The target is the BetI-type transcriptional repressor C-terminal domain-containing protein from Actinomycetes.

Target sequence: MRGLTGRRAVDALQSLLEELLPIDEERRVETIVLLEFIVAARTKPVFRPVTEQMAGDMRQVVTDALRGLAVLEPREQTALLTAIIEGLSLDAVTPNGSLGVERLRRTLRAHIRSLLV

Starting antibody Fv, numbered sequentially along each chain: VH: DVQLQESGPSLVKPSQTLSLTCSVTGDSKGSSYLSWIRKFPGNRLEYMGFVRILGSKYYNPSLKSRISITRDTSKNQYYLDLNSVTTEDTATYYCANKNFDYWGQGTLVTVSA VL: DIVLTQSPATLSVTPGNSVSLSCRASQSVFIFLHWYQQKSHESPRLLIKYASIPVSGIPSRFSGSGSGTDFTLSINSVETEDFGMYFCQQVLGRSRTFGGGTKLEIK

Here is the predicted structure of the unmutated complex.
Amino acid sequence: MRGLTGRRAVDALQSLLEELLPIDEERRVETIVLLEFIVAARTKPVFRPVTEQMAGDMRQVVTDALRGLAVLEPREQTALLTAIIEGLSLDAVTPNGSLGVERLRRTLRAHIRSLLV
Amino acid sequence: DVQLQESGPSLVKPSQTLSLTCSVTGDSKGSSYLSWIRKFPGNRLEYMGFVRILGSKYYNPSLKSRISITRDTSKNQYYLDLNSVTTEDTATYYCANKNFDYWGQGTLVTVSA
Amino acid sequence: DIVLTQSPATLSVTPGNSVSLSCRASQSVFIFLHWYQQKSHESPRLLIKYASIPVSGIPSRFSGSGSGTDFTLSINSVETEDFGMYFCQQVLGRSRTFGGGTKLEIK
Repeated sequence: MRGLTGRRAVDALQSLLEELLPIDEERRVETIVLLEFIVAARTKPVFRPVTEQMAGDMRQVVTDALRGLAVLEPREQTALLTAIIEGLSLDAVTPNGSLGVERLRRTLRAHIRSLLV
Repeated sequence: DVQLQESGPSLVKPSQTLSLTCSVTGDSKGSSYLSWIRKFPGNRLEYMGFVRILGSKYYNPSLKSRISITRDTSKNQYYLDLNSVTTEDTATYYCANKNFDYWGQGTLVTVSA
Repeated sequence: DIVLTQSPATLSVTPGNSVSLSCRASQSVFIFLHWYQQKSHESPRLLIKYASIPVSGIPSRFSGSGSGTDFTLSINSVETEDFGMYFCQQVLGRSRTFGGGTKLEIK
């Protein structure tokens, strides 16, 4: 059941994860560059260390936060949450995407609420 | 294991730019950014900011007009530039990884005429 | 801006006794708070992450608790090697603010 503690947890996790989302111009540019590196890493090994560092840091932050929140199955939930963050980021920075910053935040929050219920 | 080490001048004159380097060695695969932190006389810690490895940055608002944090990925080095220093910028400067579980040894910078 | 207030500023303790160090945030940081130890002439050492998760290799006598605005670092049966400065840090947002520290010293 969601309560004041549950809303604080949702707000806190949202704030933490927004560091990883393209919610301002600088983070938008970073997201675009990261996507280019991910594509390049498929054929050019020199780009793999950077993409692996960023993915590893994301997983560690998410896993630690979920464990601190006593979320069940934190490994599986980390994989889902990081996939959602990556998908939201891709949609937000592509020309045919539908997510502005406000909608991006709202969509992430909806998932976080479902995770912490 | 990751090892971080700060280097740069130990004495800077007022109004000059303080420039420091953080060299990162070892396995850094788990870090996507590098932070700068300073400790003033009297044991107060101040978070100065970070740069992510693909270029996005955060600067403490109290320093925003004076601070620049940059990186050279080919050398695995990170840089702190603090412009227009005063004696109030005398501190021990540290670099740290994203998770704050690895810190450099720190370098004392004294700002004095 | 999130301000962290640590108390007491200095805590004198006889080795073998237990202590609690307080950190209070000016607004809720939920569980996003880290604890550090810093001994003379050393770099800060991360002890506890996210209020309650001990870092690998940290002695079991260290524990963290709290959420929201009130946080506690507990040290059961203080040892002589534990004397030094202790800092809290909020990691909720990018500002990453530190508390003013508590000096733990021998009584």

All structures and outcomes described here are computed, and none is measured.

Were the binder to take on heavy-chain Leu54 to Ser, the predicted result would be a large loss of binding. In the parent, here the starting design, this CDR-H2 leucine lies against target Glu30, Val33, Leu34, Phe37, Val50 and Met54. The mutant cannot be placed reliably on the target, probably because a small polar side chain leaves this mostly hydrophobic patch uncovered.

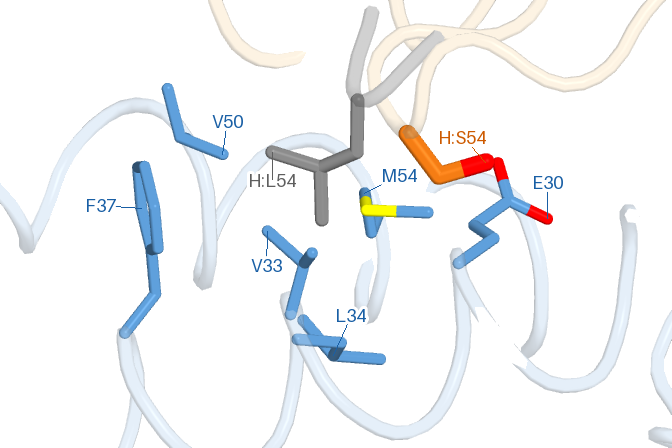
Heavy-chain Leu54 to Ser, overlaid on the parent's pose near target Val33, Leu34, Phe37 and Met54, with the old side chain gray, the new one orange and target residues blue. Here and below, any dashes link polar atoms that lie close in one sampled model; some don't hold up in repeat predictions, and the text doesn't count them.

Should heavy-chain Ser32 to Lys and light-chain Ile53 to Ala be made, recognition of the target is expected to deteriorate sharply. The CDR-H1 serine rests on target Met54 and Asp57 and hydrogen-bonds to Asp57 through both backbone and side chain, while the CDR-L2 isoleucine only grazes target Asp64, Arg67 and Gly68. No dependable complex emerges. Lysine may be too long for the serine's site, although the two substitutions cannot be separated.

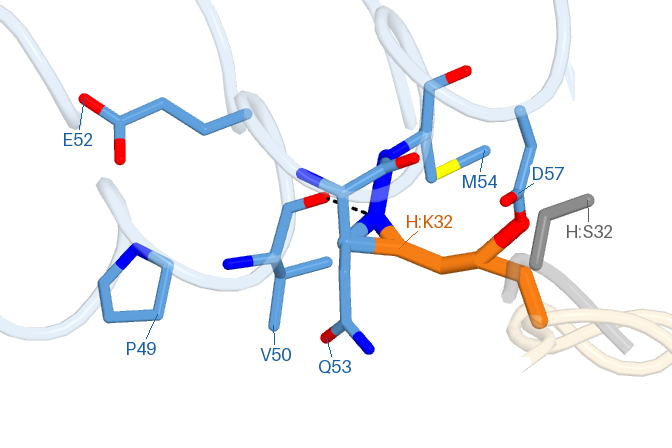
Heavy-chain Ser32 to Lys, with target Gln53, Met54 and Asp57.

Heavy-chain Lys98 to Ile makes predicted binding stronger. Both residues, in CDR-H3, pack against target Asp57, so the contacts do not explain the gain. The lysine forms no salt bridge there, and an uncharged side chain may simply be easier to bury. This mutant becomes the parent.

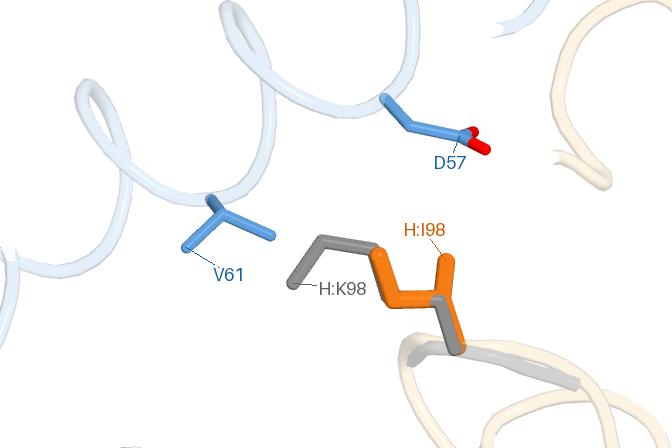
Heavy-chain Lys98 to Ile, with target Asp57 and Val61.

The computed affinity of the mutant combining heavy-chain Lys29 to Leu, heavy-chain Leu54 to Asp and light-chain Arg94 to Thr decreases greatly. In the parent, the lysine brushes target Glu52 and Gln53, the leucine covers the hydrophobic patch, and the CDR-L3 arginine lies against target Glu19. The mutant has no trustworthy pose. A carboxylate facing nonpolar residues and target Glu30 is a plausible cause, but it is not tested alone.

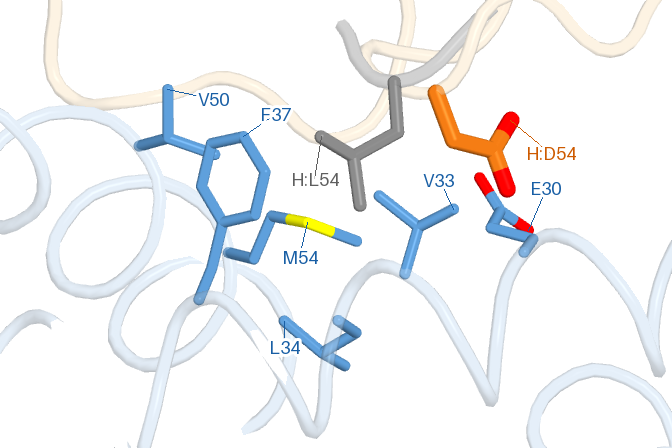
Heavy-chain Leu54 to Asp, overlaid on the parent's pose, with target Glu30, Leu34, Phe37 and Met54.

When light-chain Arg94 to Gly is applied, the modelled association with the target should weaken. Glycine gives up the contact with target Glu19 and makes no lasting replacement, and heavy-chain Leu54 loses touch with target Val50. Although the arginine sits near the like charge of target Arg27, its reach toward the acidic surface apparently outweighs that cost. The parent is retained.

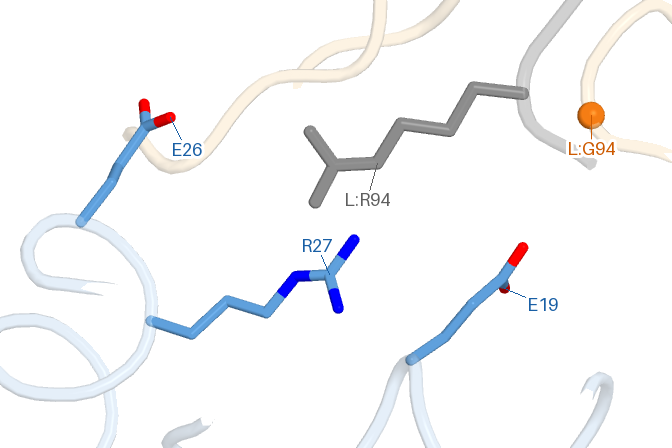
Light-chain Arg94 to Gly, with target Glu19, Glu26 and Arg27.

Were heavy-chain Leu54 changed to Ile, the result would be an improvement in predicted binding. Isoleucine touches less of the patch, keeping only target Phe37 and Met54, and heavy-chain Ser56 and Lys57 let go of target Glu26. Light-chain Arg94, however, gains a salt bridge to target Glu30. The branched isomer may preserve the hydrophobic anchor while letting the loops settle more favorably. It is carried forward.

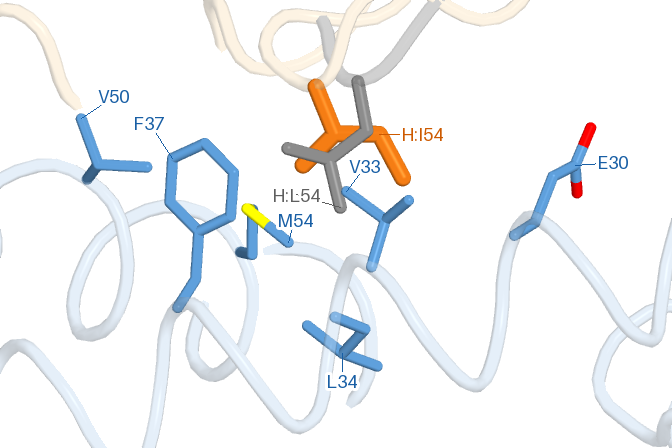
Heavy-chain Leu54 to Ile, with target Val33, Leu34, Phe37 and Met54.

Should heavy-chain Gly30 to Thr, heavy-chain Ile54 to Phe and light-chain Lys49 to Arg be made, predicted recognition will deteriorate markedly. Locally, little looks amiss: the threonine backbone hydrogen-bonds to target Gln53, phenylalanine spans the whole hydrophobic patch, and the framework arginine keeps the salt bridge to target Asp64. Heavy-chain Arg52 and Lys57 also gain contacts. Yet light-chain Phe30, Ile53 and Arg94 lose theirs with target Asp11, Gly68 and Glu26, respectively. The Fv may have shifted at the light chain's expense, though no single substitution can be blamed.

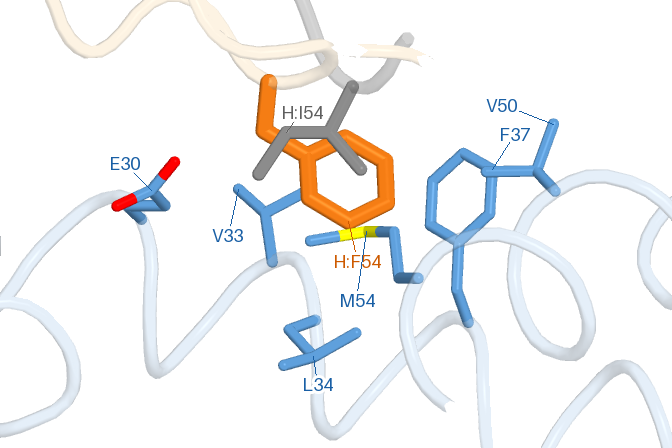
Heavy-chain Ile54 to Phe, with target Val33, Leu34, Phe37, Val50 and Met54.

Heavy-chain Ser28 to Thr together with heavy-chain Ser56 to Thr makes computed binding stronger. Position 28, previously without a stable contact, now hydrogen-bonds through its backbone to target Gln53. Position 56 still packs against target Glu30 but loses its hydrogen bond. Heavy-chain Ile54 reaches target Leu34, and light-chain Tyr50 and Arg94 reach target Ala65 and Arg27, respectively. The branched threonines may steady their loops, and the pair enters the parent with the credit undivided.

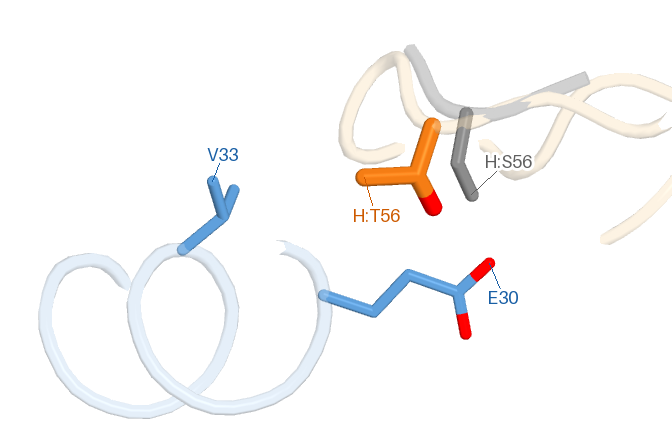
Heavy-chain Ser56 to Thr, with target Glu30 and Val33.

The predicted affinity of the heavy-chain Ser32 to Tyr mutant decreases steeply. The serine fits against target Gln53, Met54 and Asp57, hydrogen-bonding to the last, whereas with tyrosine no convincing arrangement is found. Taken with the lysine mutant, this suggests a site with room for only a small side chain.

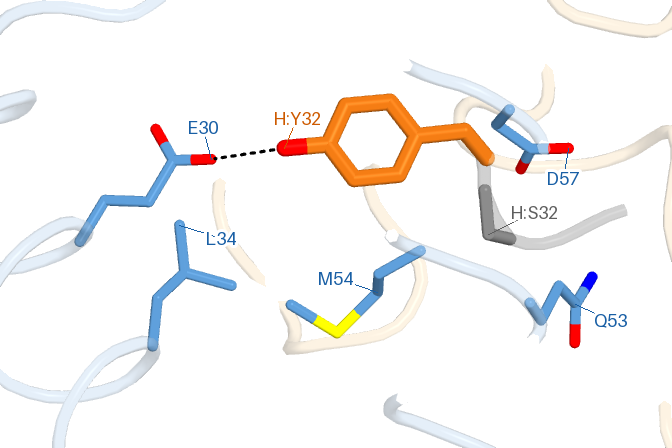
Heavy-chain Ser32 to Tyr, with target Gln53, Met54 and Asp57.

When light-chain Phe32 to Ala is applied, binding is expected to weaken. The CDR-L1 ring lies on target Ala12 and Leu16, while alanine scarcely reaches Leu16. Light-chain Ile31 moves onto that leucine and heavy-chain Thr28 adds a hydrogen bond to target Gln53, but light-chain Arg94 loses its salt bridge to target Glu19. This second nonpolar patch seems to need a large side chain, and the parent stands.

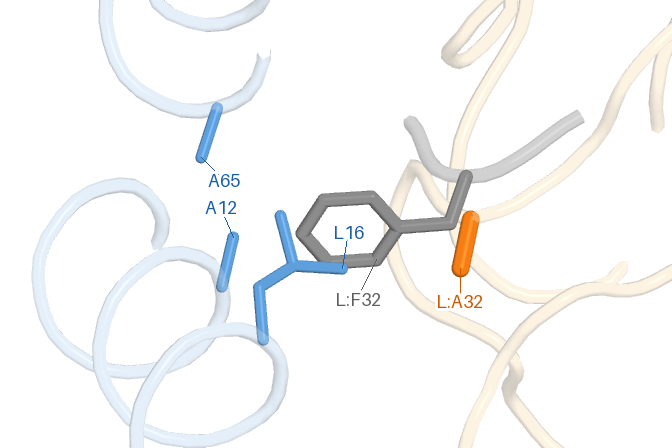
Light-chain Phe32 to Ala, with target Ala12, Leu16 and Ala65.

Were the binder to acquire heavy-chain Arg52 to Ile, heavy-chain Ile53 to Thr and light-chain Arg94 to Lys, the result would be a severe loss of predicted binding. In the parent, heavy-chain Arg52 pairs with target Glu30, heavy-chain Ile53 covers target Val50 and Met54, and light-chain Arg94 bridges to target Glu19, Glu26 and Glu30. The mutant's placement is uncertain. Removing a charge, reducing a nonpolar surface and giving up a guanidinium group able to engage several carboxylates could each contribute.

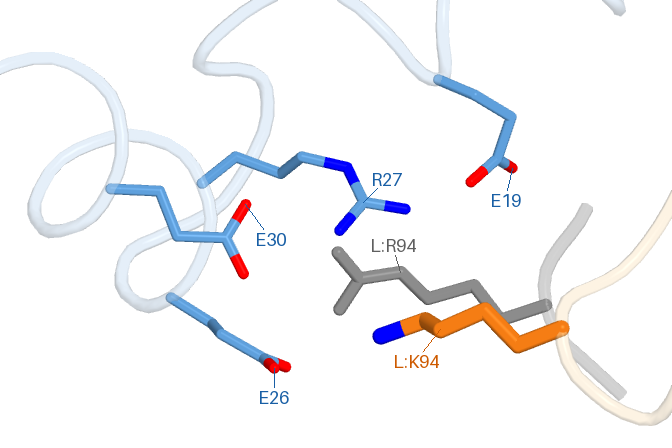
Light-chain Arg94 to Lys, with target Glu19, Glu26, Arg27 and Glu30.

Should the light-chain substitutions Ile31 to Gln, Phe32 to Trp and Ile53 to Leu be made, recognition is predicted to improve. Tryptophan keeps the packing on target Ala12 and Leu16, extends it to Ala65 and Leu69, and hydrogen-bonds to target Ser15 and the backbone of Ala12. Glutamine retains target Leu69 but not Gly68, and leucine exchanges target Gly68 for Asp64 while keeping Arg67. Light-chain Ser52 now hydrogen-bonds to the target's Gly68 backbone. The indole, both broad and a hydrogen-bond donor, is a likely contributor, though its effect is not isolated. All three are carried forward.

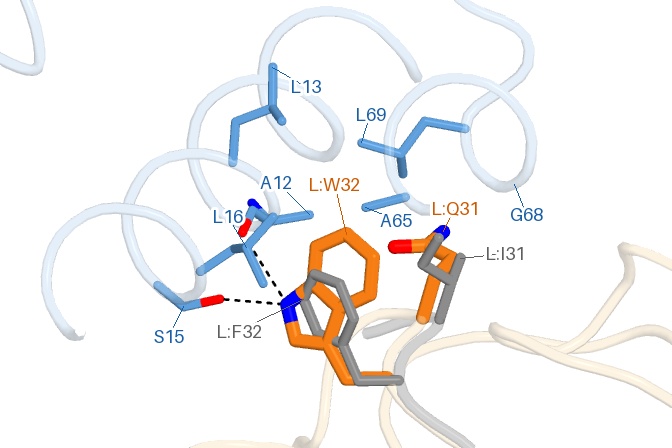
Light-chain Phe32 to Trp and Ile31 to Gln, with target Ala12, Ser15, Leu16, Ala65 and Leu69.

Light-chain Phe30 to Gln, Trp32 to Phe and Leu92 to Gln together make modelled binding weaker. Position 32 falls back to packing on target Ala12 and Leu16, without its hydrogen bonds, and position 30 keeps target Asp11 and Ala12 but loses Ser15. The glutamine at 92 hydrogen-bonds to that serine, which the leucine hardly reached, and heavy-chain Ser32 gains contact with target Gln53. These gains apparently fail to repay the lost aromatic surface, so the parent is kept.

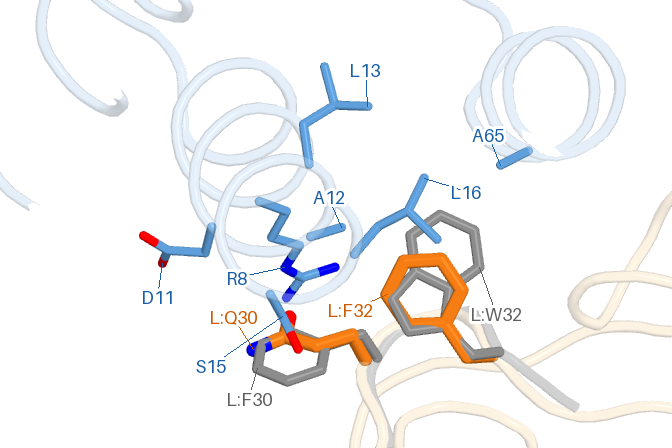
Light-chain Trp32 to Phe and Phe30 to Gln, with target Asp11, Ala12, Ser15 and Leu16.

The computed affinity of the heavy-chain Ser32 to Tyr mutant, made now in the current parent, decreases greatly. This time a pose is obtained, in which tyrosine packs on target Met54 and Asp57 but makes none of the serine's hydrogen bonds. Heavy-chain Thr28 and Gly30 lose their backbone bonds to target Gln53 and Asp57, respectively, and heavy-chain Ile98 leaves target Val61. The ring probably props CDR-H1 away from the helix.

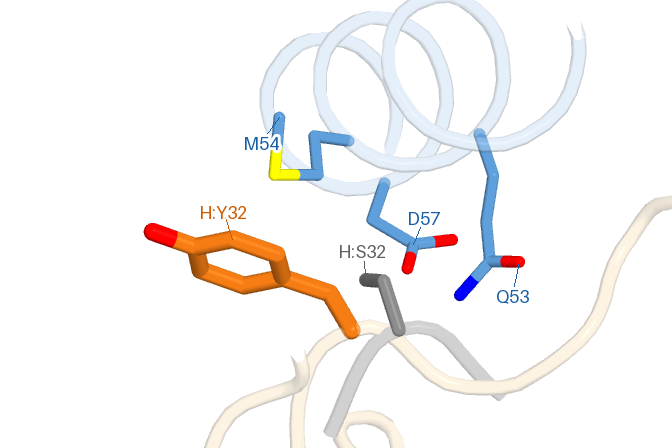
Heavy-chain Ser32 to Tyr, with target Gln53, Met54 and Asp57.

When light-chain Phe30 to Ile is applied, predicted binding should weaken. Phenylalanine spans target Asp11, Ala12 and Ser15, whereas isoleucine reaches only Ala12, and light-chain Trp32 loses its hydrogen bond to that residue's backbone. Hydrophobicity alone seems insufficient, and the flat ring may also help to position the tryptophan. The substitution is not kept.

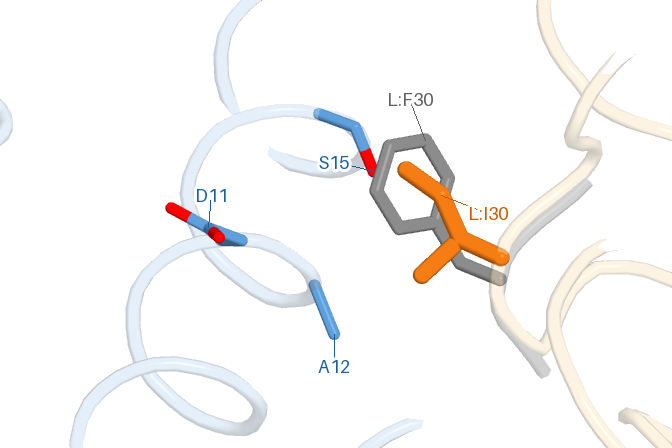
Light-chain Phe30 to Ile, with target Asp11, Ala12 and Ser15.

The best design overall is therefore the mutant that introduced light-chain Trp32. It carries heavy-chain Thr28, Ile54, Thr56 and Ile98 with light-chain Gln31, Trp32 and Leu53. Its interface is modelled with confidence, and it is predicted to bind far better than the starting design.

Final sequences: VH: DVQLQESGPSLVKPSQTLSLTCSVTGDTKGSSYLSWIRKFPGNRLEYMGFVRIIGTKYYNPSLKSRISITRDTSKNQYYLDLNSVTTEDTATYYCANINFDYWGQGTLVTVSA VL: DIVLTQSPATLSVTPGNSVSLSCRASQSVFQWLHWYQQKSHESPRLLIKYASLPVSGIPSRFSGSGSGTDFTLSINSVETEDFGMYFCQQVLGRSRTFGGGTKLEIK

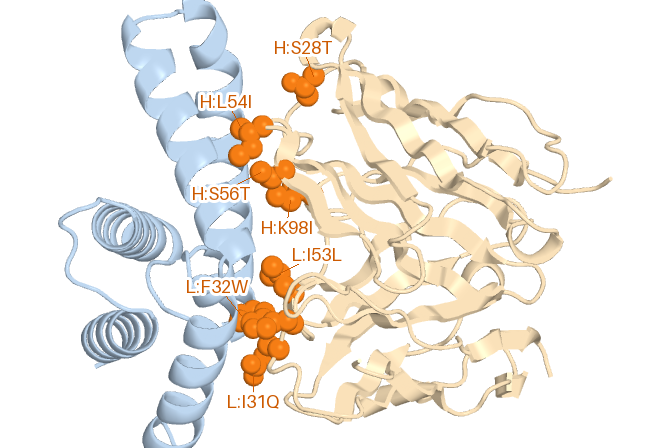
The final complex, with the target pale blue, the binder pale orange and side chains that differ from the start as orange spheres.

For this helical surface, the predictions favor two hydrophobic anchors supported by polar contacts. The patch around target Leu34, Phe37 and Met54 suits a medium aliphatic residue at heavy-chain 54, with isoleucine best among those tried. The patch around target Ala12 and Leu16 suits aromatics, phenylalanine at light-chain 30 and tryptophan at light-chain 32. Target Asp57 is best met by a small hydrogen-bonding serine at heavy-chain 32, with isoleucine preferred to lysine at heavy-chain 98. The best design also sets arginines at heavy-chain 52 and light-chain 94 against the acidic region around target Glu30, and light-chain Lys49 against target Asp64. The predictions disfavor bulk at heavy-chain 32, polar residues at heavy-chain 54, smaller side chains in place of the CDR-L1 aromatics, and removal of the light-chain Arg94 side chain. Wider contact at one position is not in itself an advantage if the rest of the interface loosens.